# Design review: an antibody Fv against a Bacteroidales DUF3127 protein

The target was a DUF3127 domain-containing protein from Bacteroidales.

Target sequence: MEIKGKIIAVLPVRDGIGKTSGNEWKSREFVLETEESRPQSVCLQLMNANIDRYAVETGMTVHVKFDISARQWDNRWFNTLTAWEVTVIKDKEDVQS

Starting Fv, with heavy and light chains each numbered sequentially: VH: QVQLQQSGADLVRPGASVKLSCTASGFPISTVFLHWVKQRPEQGLEWIGRIVSLQGMIKYAPKFQDKATLTADTSSNTAYLQLSSLTSEDTAVYYCGRDEMLDSWGQGTTLTVSS VL: DIVMTQSQKLMSTSVGDRVSITCKASQILKNNLAWYQQKPGQSPKPLIYLARNRFTGVPDRFTGSGSGTDFTLTINNVQSDDLADYFCLQYLSKRRTFGAGTKLELK

Structure prediction before any mutation:
Amino acid sequence: MEIKGKIIAVLPVRDGIGKTSGNEWKSREFVLETEESRPQSVCLQLMNANIDRYAVETGMTVHVKFDISARQWDNRWFNTLTAWEVTVIKDKEDVQS
Amino acid sequence: QVQLQQSGADLVRPGASVKLSCTASGFPISTVFLHWVKQRPEQGLEWIGRIVSLQGMIKYAPKFQDKATLTADTSSNTAYLQLSSLTSEDTAVYYCGRDEMLDSWGQGTTLTVSS
Amino acid sequence: DIVMTQSQKLMSTSVGDRVSITCKASQILKNNLAWYQQKPGQSPKPLIYLARNRFTGVPDRFTGSGSGTDFTLTINNVQSDDLADYFCLQYLSKRRTFGAGTKLELK
């Protein structure tokens, strides 16, 4: 799946250990504002090596390729959007004085 | 663990150039935003610039555009700040910092420029 | 450039007090503001990102607040270990700018 938008937030890298696999993981979440007439906020994550492959910064306009998956917790379902490619369309702007 | 290890203190003459280093552990330096910051004694922090060498993204503050050169060496996982035409105004502590919010800082390198 | 103003250069306090350190931006930041602590001879230590979120390992007595142009770092129940310089950073622009810092000292 693909989406375009402007990055409005980038969170610090988190790490942990997968409960099922027992493997270490790293995740970086970032929030994208869509380019539609009614912009929506979309939270995506970069996992493991992709954190290092794709540097993201607030203010960039990006094209993101991602997968969607869901997990169940306490009878609720939560979506996770995992980015596997990030292309910078427009870099962060300098703020005019 | 994530660490940034900077080169040791340096004493240099005016008019010379110096190359300060920042070696990363726990991540590839070439793919993150790596910032350089100047702190003069009893003064605040001044942002010099940042580099993401793999993406070709380098930006300098206007004050440092003719003073500083940012590079990185993937094979040694080391970023460099080169300062040219040194004057007493370049006497400071220099820090490297990781990512847009500077969530990890090096220990700092003291540079002294004296005649 | 976005000018960051910390009007308080020096603040005197006592252990157990509540202290508020202010930072004002010359334009609206969209919460792209961070706070750092620096002790003499040490590098800055990250405290707050996105105006109000604590970095991992930062004690709960440190809180960030504010929006737009006016931001505050509040230290509740000040400890002797909290005596340091405190800086704000804006990261809305590629060209980062810092506040000049506020020194917190013991009365």

All structures and binding effects described here were computed, and none was measured.

## Variant 1

Heavy Thr31Ile and Phe33Tyr were made in CDR-H1. The starting design had no reliable pose, so the old residues' partners were unknown. The variant was a poorer predicted binder and was dropped. It also lacked a dependable pose, leaving no way to tell whether the larger isoleucine or the tyrosine hydroxyl was responsible.

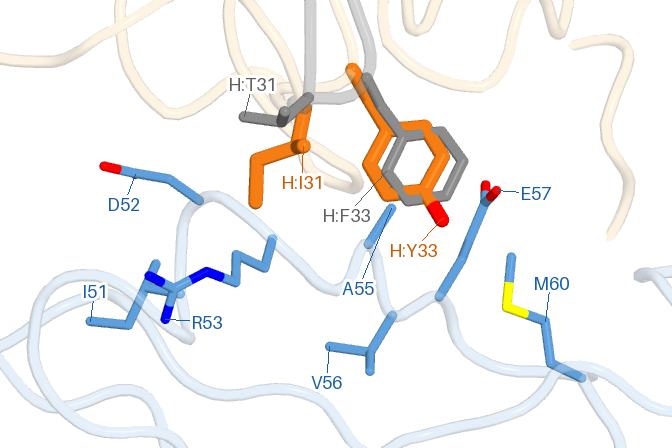
Heavy Thr31Ile and Phe33Tyr, with old side chains gray and new ones orange, and target residues including Asp52, Ala55 and Glu57 blue. Only one of the repeated predictions is pictured each time, with dashes for its possible hydrogen bonds; a bond that most other predictions lack is treated as absent in the text.

## Variant 2

Heavy Thr31Ser was paired with light Phe55Arg in CDR-L2, again at positions without known partners. The calculation disfavored the pair. No trustworthy pose emerged, and the effect of removing a methyl group could not be separated from that of trading a ring for a charge.

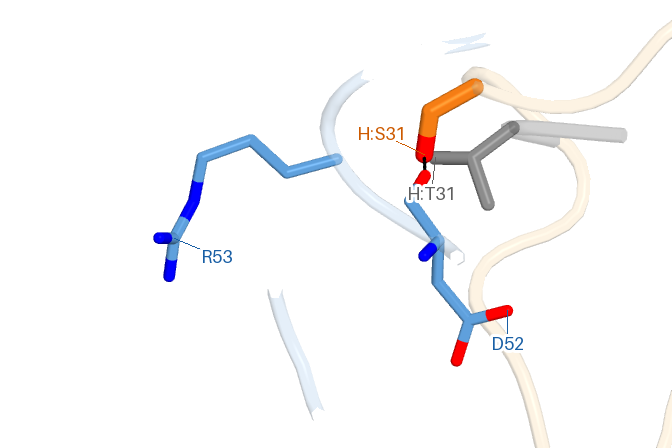
Heavy Thr31Ser with target Asp52 and Arg53.

## Variant 3

Heavy Thr31Pro accompanied heavy Phe33Tyr, with neither old residue reliably placed. This combination was predicted to bind worse than the start. Proline would restrict the loop's backbone, but the pose remained uncertain and the tyrosine could equally have mattered.

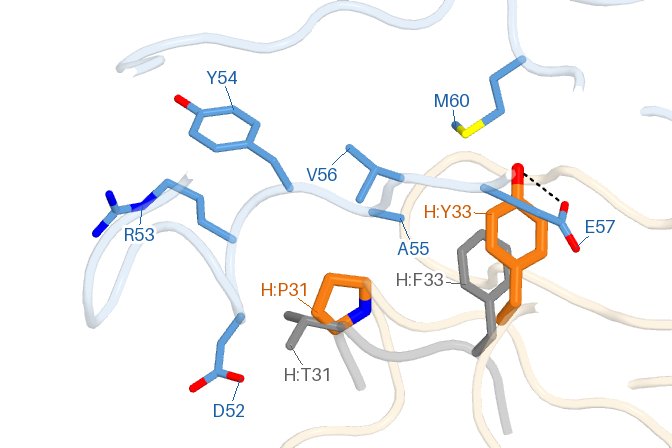
Heavy Thr31Pro and Phe33Tyr with target Asp52 through Glu57 and Met60.

## Variant 4

Light Tyr91Thr replaced a CDR-L3 aromatic residue of unknown contacts with a small polar one. The swap was expected to hurt. The variant could not be placed with confidence, so no contact explained the loss.

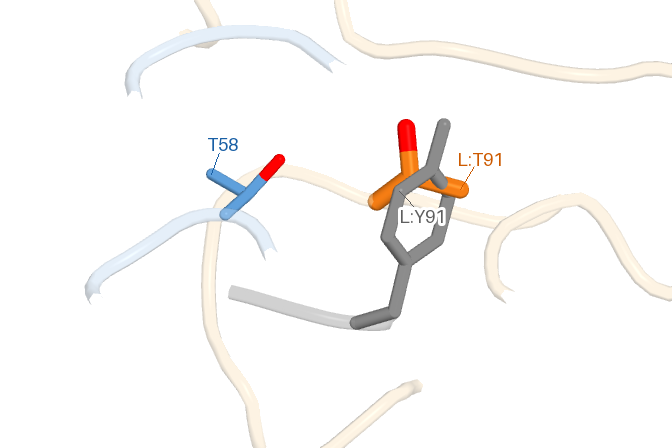
Light Tyr91Thr with target Thr58.

## Variant 5

Heavy Thr31Val exchanged a hydroxyl for a methyl group, while light Leu92Ser made CDR-L3 more polar. Neither old residue had an established partner. Together the swaps were predicted to destabilize the complex. The binding mode stayed unresolved, as did the cause.

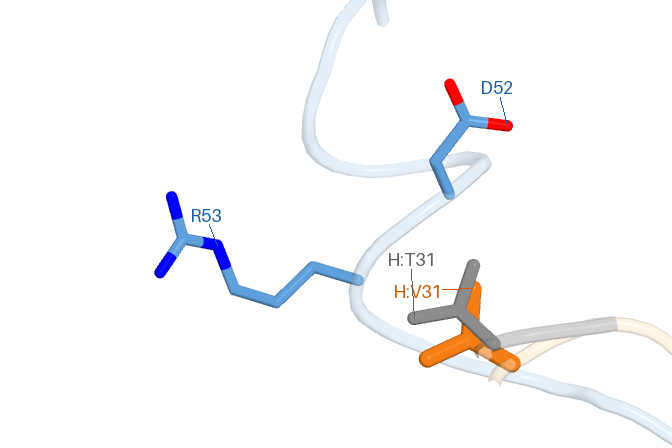
Heavy Thr31Val with target Asp52 and Arg53.

## Variant 6

Light Leu50Arg put a long, charged side chain in place of a CDR-L2 leucine whose surroundings were uncertain. The result was a poorer predicted binder, and the start remained the incumbent. The site may have preferred a nonpolar residue, although this variant gave no firm pose to show it.

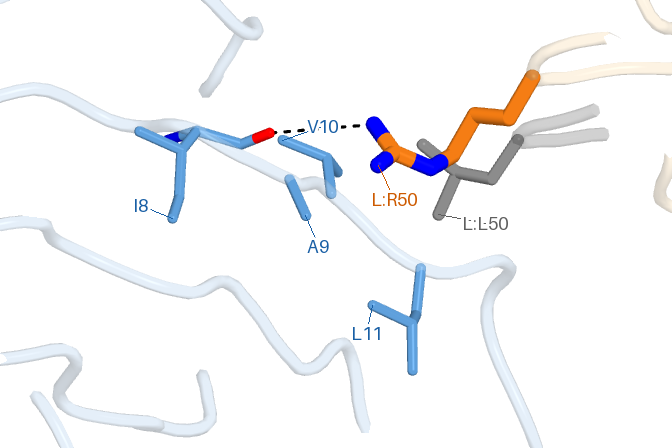
Light Leu50Arg with target Ile8, Ala9, Val10 and Leu11.

## Variant 7

Heavy Pro28Asn and Thr31Gly changed two CDR-H1 residues with no assignable contacts. The variant was predicted to bind better and became the incumbent.

A credible pose now appeared, in which heavy Asn28 grazed target Asp52 and heavy Gly31 brushed target Ile51, Asp52 and Ala55. Such faint contacts suggested a benefit from loop shape, since removing proline and introducing glycine both free the backbone. Neither swap was tested alone.

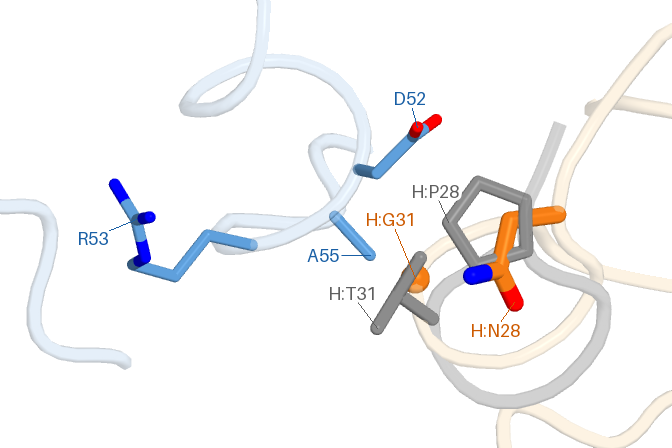
Heavy Pro28Asn and Thr31Gly with target Asp52, Arg53 and Ala55.

## Variant 8

Heavy Val52Met in CDR-H2 came with light Lys94Ser in CDR-L3. The valine had rested against target Ala55, and the lysine had formed salt bridges with target Asp91 and Asp94. The calculation strongly disfavored the variant, and it was dropped.

The Fv no longer had a reliable pose. Serine could not replace the lysine's charge, and methionine may have fitted poorly beside target Ala55; either could have contributed.

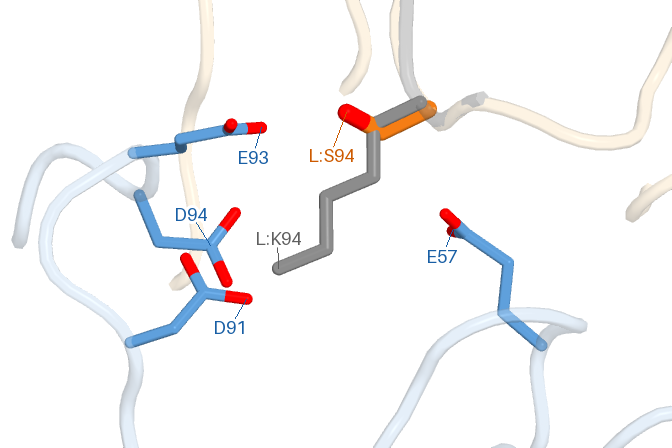
Light Lys94Ser, laid onto the earlier design's pose, with target Glu57, Asp91, Glu93 and Asp94.

## Variant 9

Light Lys30Arg replaced a CDR-L1 lysine that had made no lasting contact with the target. The swap was expected to help and was carried forward.

The arginine lay against target Ile8 and formed a salt bridge with target Glu33, both on strands. Because the charge was unchanged, the gain probably came from arginine's longer reach and its flat guanidinium group, which pairs well with a carboxylate.

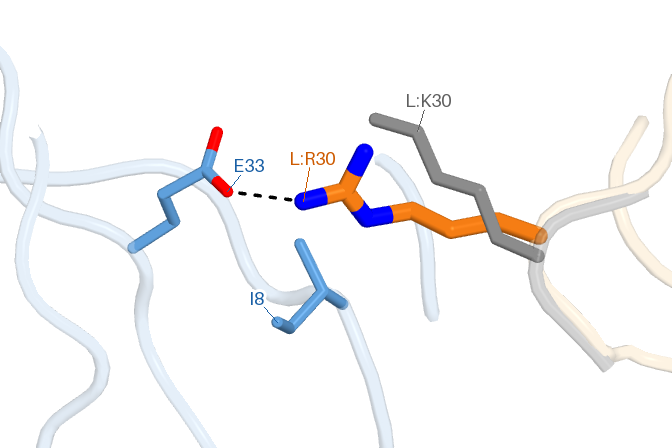
Light Lys30Arg with target Ile8 and Glu33.

## Variant 10

Heavy Gly56Leu was combined with light Tyr91Phe. The glycine, in CDR-H2, had skimmed the target's terminal Val95, Gln96 and Ser97, while the tyrosine had just reached target Thr58. Predicted binding was essentially unchanged, so the incumbent stayed.

The leucine found no steady partner, and the phenylalanine still grazed target Thr58. Elsewhere, light Asn32 lost its hydrogen bond to that threonine, light Lys94 met target Gly59, and heavy Glu100 pressed against the like-charged target Glu57. These changes may have offset one another.

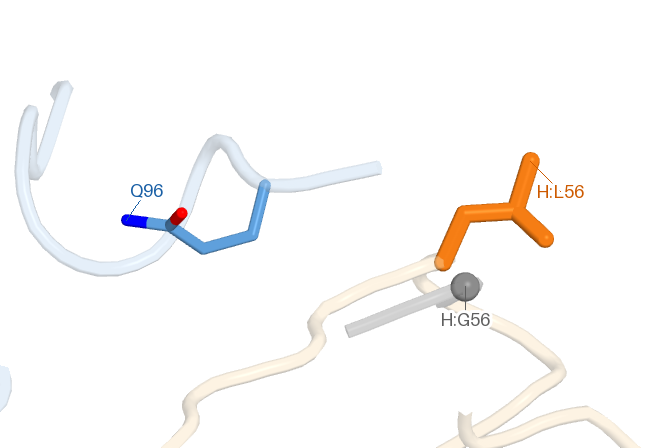
Heavy Gly56Leu with target Gln96.

## Variant 11

Heavy Asp99Leu in CDR-H3 was made alongside light Leu50Val. The aspartate had formed a salt bridge with target Arg28, and light Leu50 had leaned on target Ala9. The variant was predicted to bind far worse and was discarded.

Confidence in the pose was lost. Removing the acidic partner of target Arg28 was a plausible cause, but the shorter valine may also have given up useful packing.

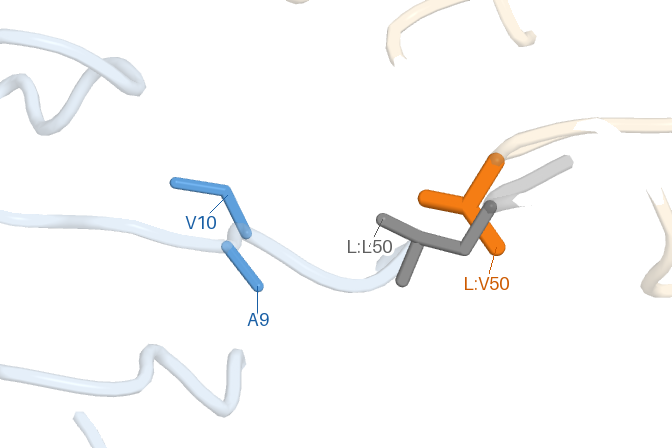
Light Leu50Val with target Ala9 and Val10.

## Variant 12

Heavy Leu54Asn in CDR-H2 was joined by light Arg95Pro in CDR-L3. The leucine had lain against target Arg53, whereas light Arg95 had no persistent target contact. This was a far better predicted binder, and it took over as the incumbent.

Heavy Asn54 hydrogen-bonded to the backbone of target Asp52, in a helix, while the proline did not engage the target. Light Lys94 switched its salt bridging from target Asp91 and Asp94 to target Glu57. Heavy Glu100 also settled against that glutamate despite their like charges, and heavy Val52 eased away from target Ala55. The new hydrogen bond, a CDR-L3 reshaped by proline, or both could have produced the gain.

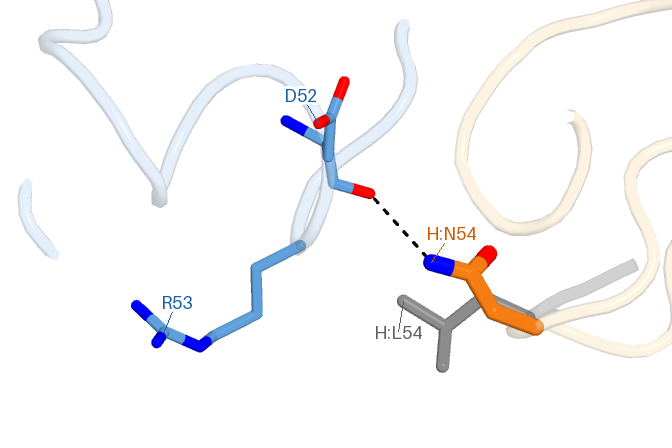
Heavy Leu54Asn with target Asp52 and Arg53.

## Variant 13

Heavy Val52Leu and light Leu92Trp enlarged residues that had only brushed target Ala55 and Thr58, respectively. The pair was predicted to stabilize the complex, and both swaps were kept.

Heavy Leu52 now sat against target Ala55, and light Trp92 against target Ile8 and Thr58. The larger side chains probably filled space the old ones had left open, though their individual contributions were unknown.

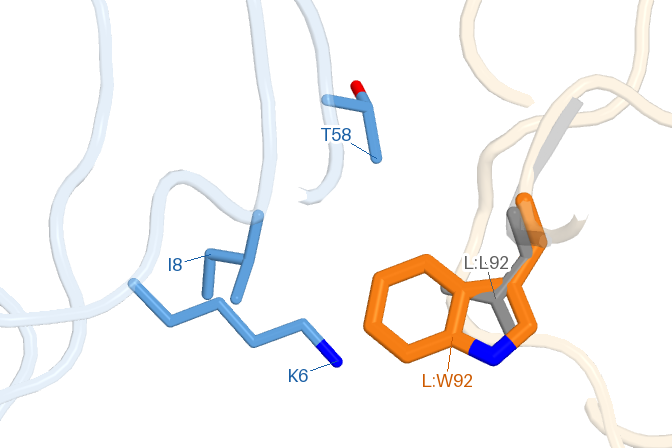
Light Leu92Trp with target Lys6, Ile8 and Thr58.

## Variant 14

Heavy Gln55Lys was paired with light Arg52Ser. The glutamine had made glancing contact with target Arg53, Tyr54, Ala55 and Val88, and light Arg52 had no regular partner. The calculation showed no real preference, and the incumbent stood.

The lysine lightly touched target Arg53 and Gln96, the serine remained unengaged, and heavy Ile58 gained packing against target Ser97. Both swapped positions appeared peripheral.

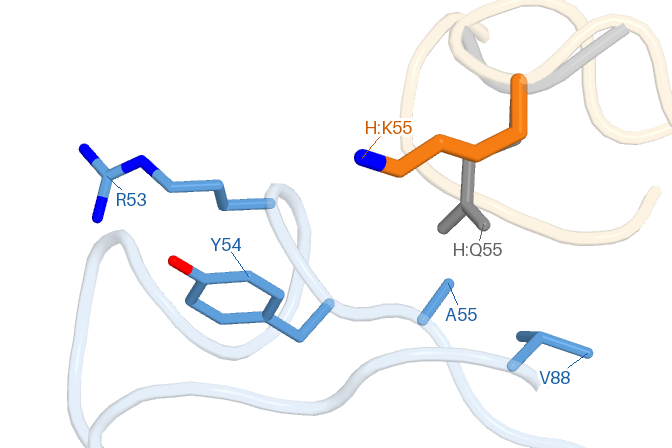
Heavy Gln55Lys with target Arg53, Tyr54, Ala55 and Val88.

## Variant 15

Light Tyr91Thr and Arg96Leu both fell in CDR-L3, where the tyrosine had grazed target Thr58 and the arginine had no sustained target contact. The pair was expected neither to help nor to hurt and was not kept.

The threonine retained that faint contact, and the leucine added none. Heavy Ile58 gained a backbone-to-backbone hydrogen bond with target Val95. This perhaps compensated for the loss of heavy Glu100's packing against target Val10 and light Asn32's hydrogen bond to target Thr58.

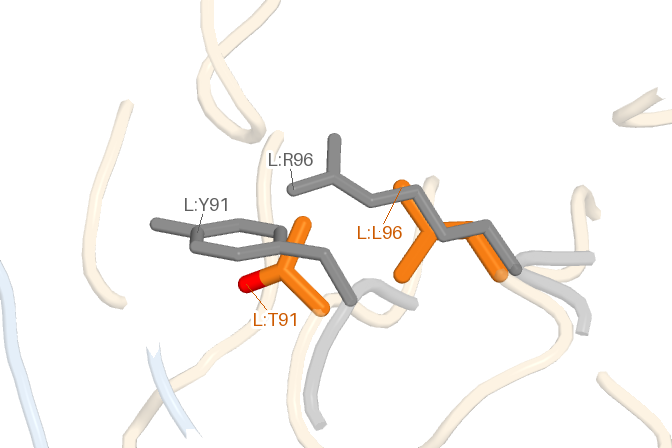
Light Tyr91Thr and Arg96Leu, with no target residue near enough to draw.

## Variant 16

Heavy Leu102Phe in CDR-H3 accompanied light Tyr91Thr. The leucine had no stable target partner, and the tyrosine had skimmed target Thr58. Predicted binding stayed about level, leaving the incumbent in place.

The phenylalanine was likewise unengaged, and the threonine only just reached target Thr58. Heavy Met57 gained packing against target Asp94, possibly balancing the loss of light Asn32's hydrogen bond and light Trp92's packing at target Thr58.

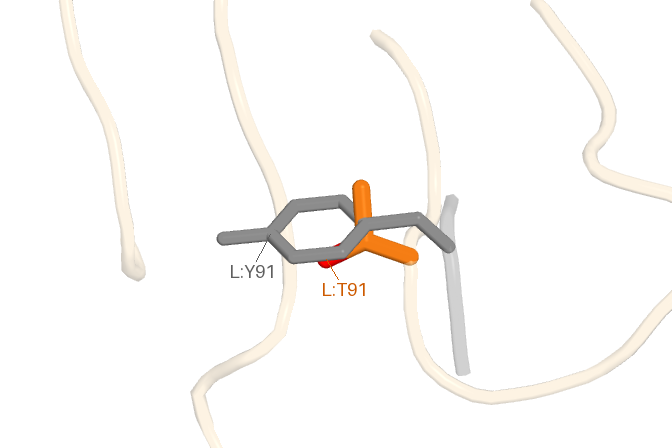
Light Tyr91Thr, with no target residue close enough to show.

## The resulting design and what the target favored

Variant 13 was the best overall, a far better predicted binder than the start, with a confidently modelled interface. It carried heavy Pro28Asn, Thr31Gly, Val52Leu and Leu54Asn, plus light Lys30Arg, Leu92Trp and Arg95Pro.

Final Fv: VH: QVQLQQSGADLVRPGASVKLSCTASGFNISGVFLHWVKQRPEQGLEWIGRILSNQGMIKYAPKFQDKATLTADTSSNTAYLQLSSLTSEDTAVYYCGRDEMLDSWGQGTTLTVSS VL: DIVMTQSQKLMSTSVGDRVSITCKASQILRNNLAWYQQKPGQSPKPLIYLARNRFTGVPDRFTGSGSGTDFTLTINNVQSDDLADYFCLQYWSKPRTFGAGTKLELK

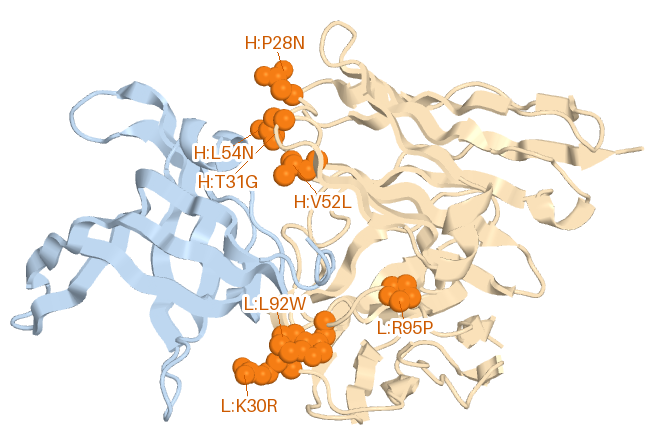
The final complex, with the target pale blue, the binder pale orange and side chains differing from the start as orange spheres.

The predictions favored complementary charges: heavy Asp99 opposite target Arg28, heavy Arg50 and light Lys94 opposite target Glu57, and arginine rather than lysine at light 30 for target Glu33. Polar side chains supplied hydrogen bonds, from heavy Asn54 to the backbone of target Asp52 and from heavy Glu100 and light Asn32 to target Thr58.

Aromatic and aliphatic residues covered two patches in the favored model. Heavy Phe33, Leu52 and Met57 shared the surface around target Ala55 and Met60, while light Trp92, Leu50 and Tyr49 and heavy Met101 lined target Ile8 through Pro12. Glycine at heavy 31 and proline at light 95 may have helped through loop shape, though each arrived with another swap.

The calculations argued against arginine at light 50 and, with the caveat that these came in paired swaps, against tyrosine at heavy 33 and removing the charge at heavy 99 or light 94. No variant that replaced light Tyr91 improved predicted binding, and each one with a reliable pose lost the hydrogen bond between light Asn32 and target Thr58.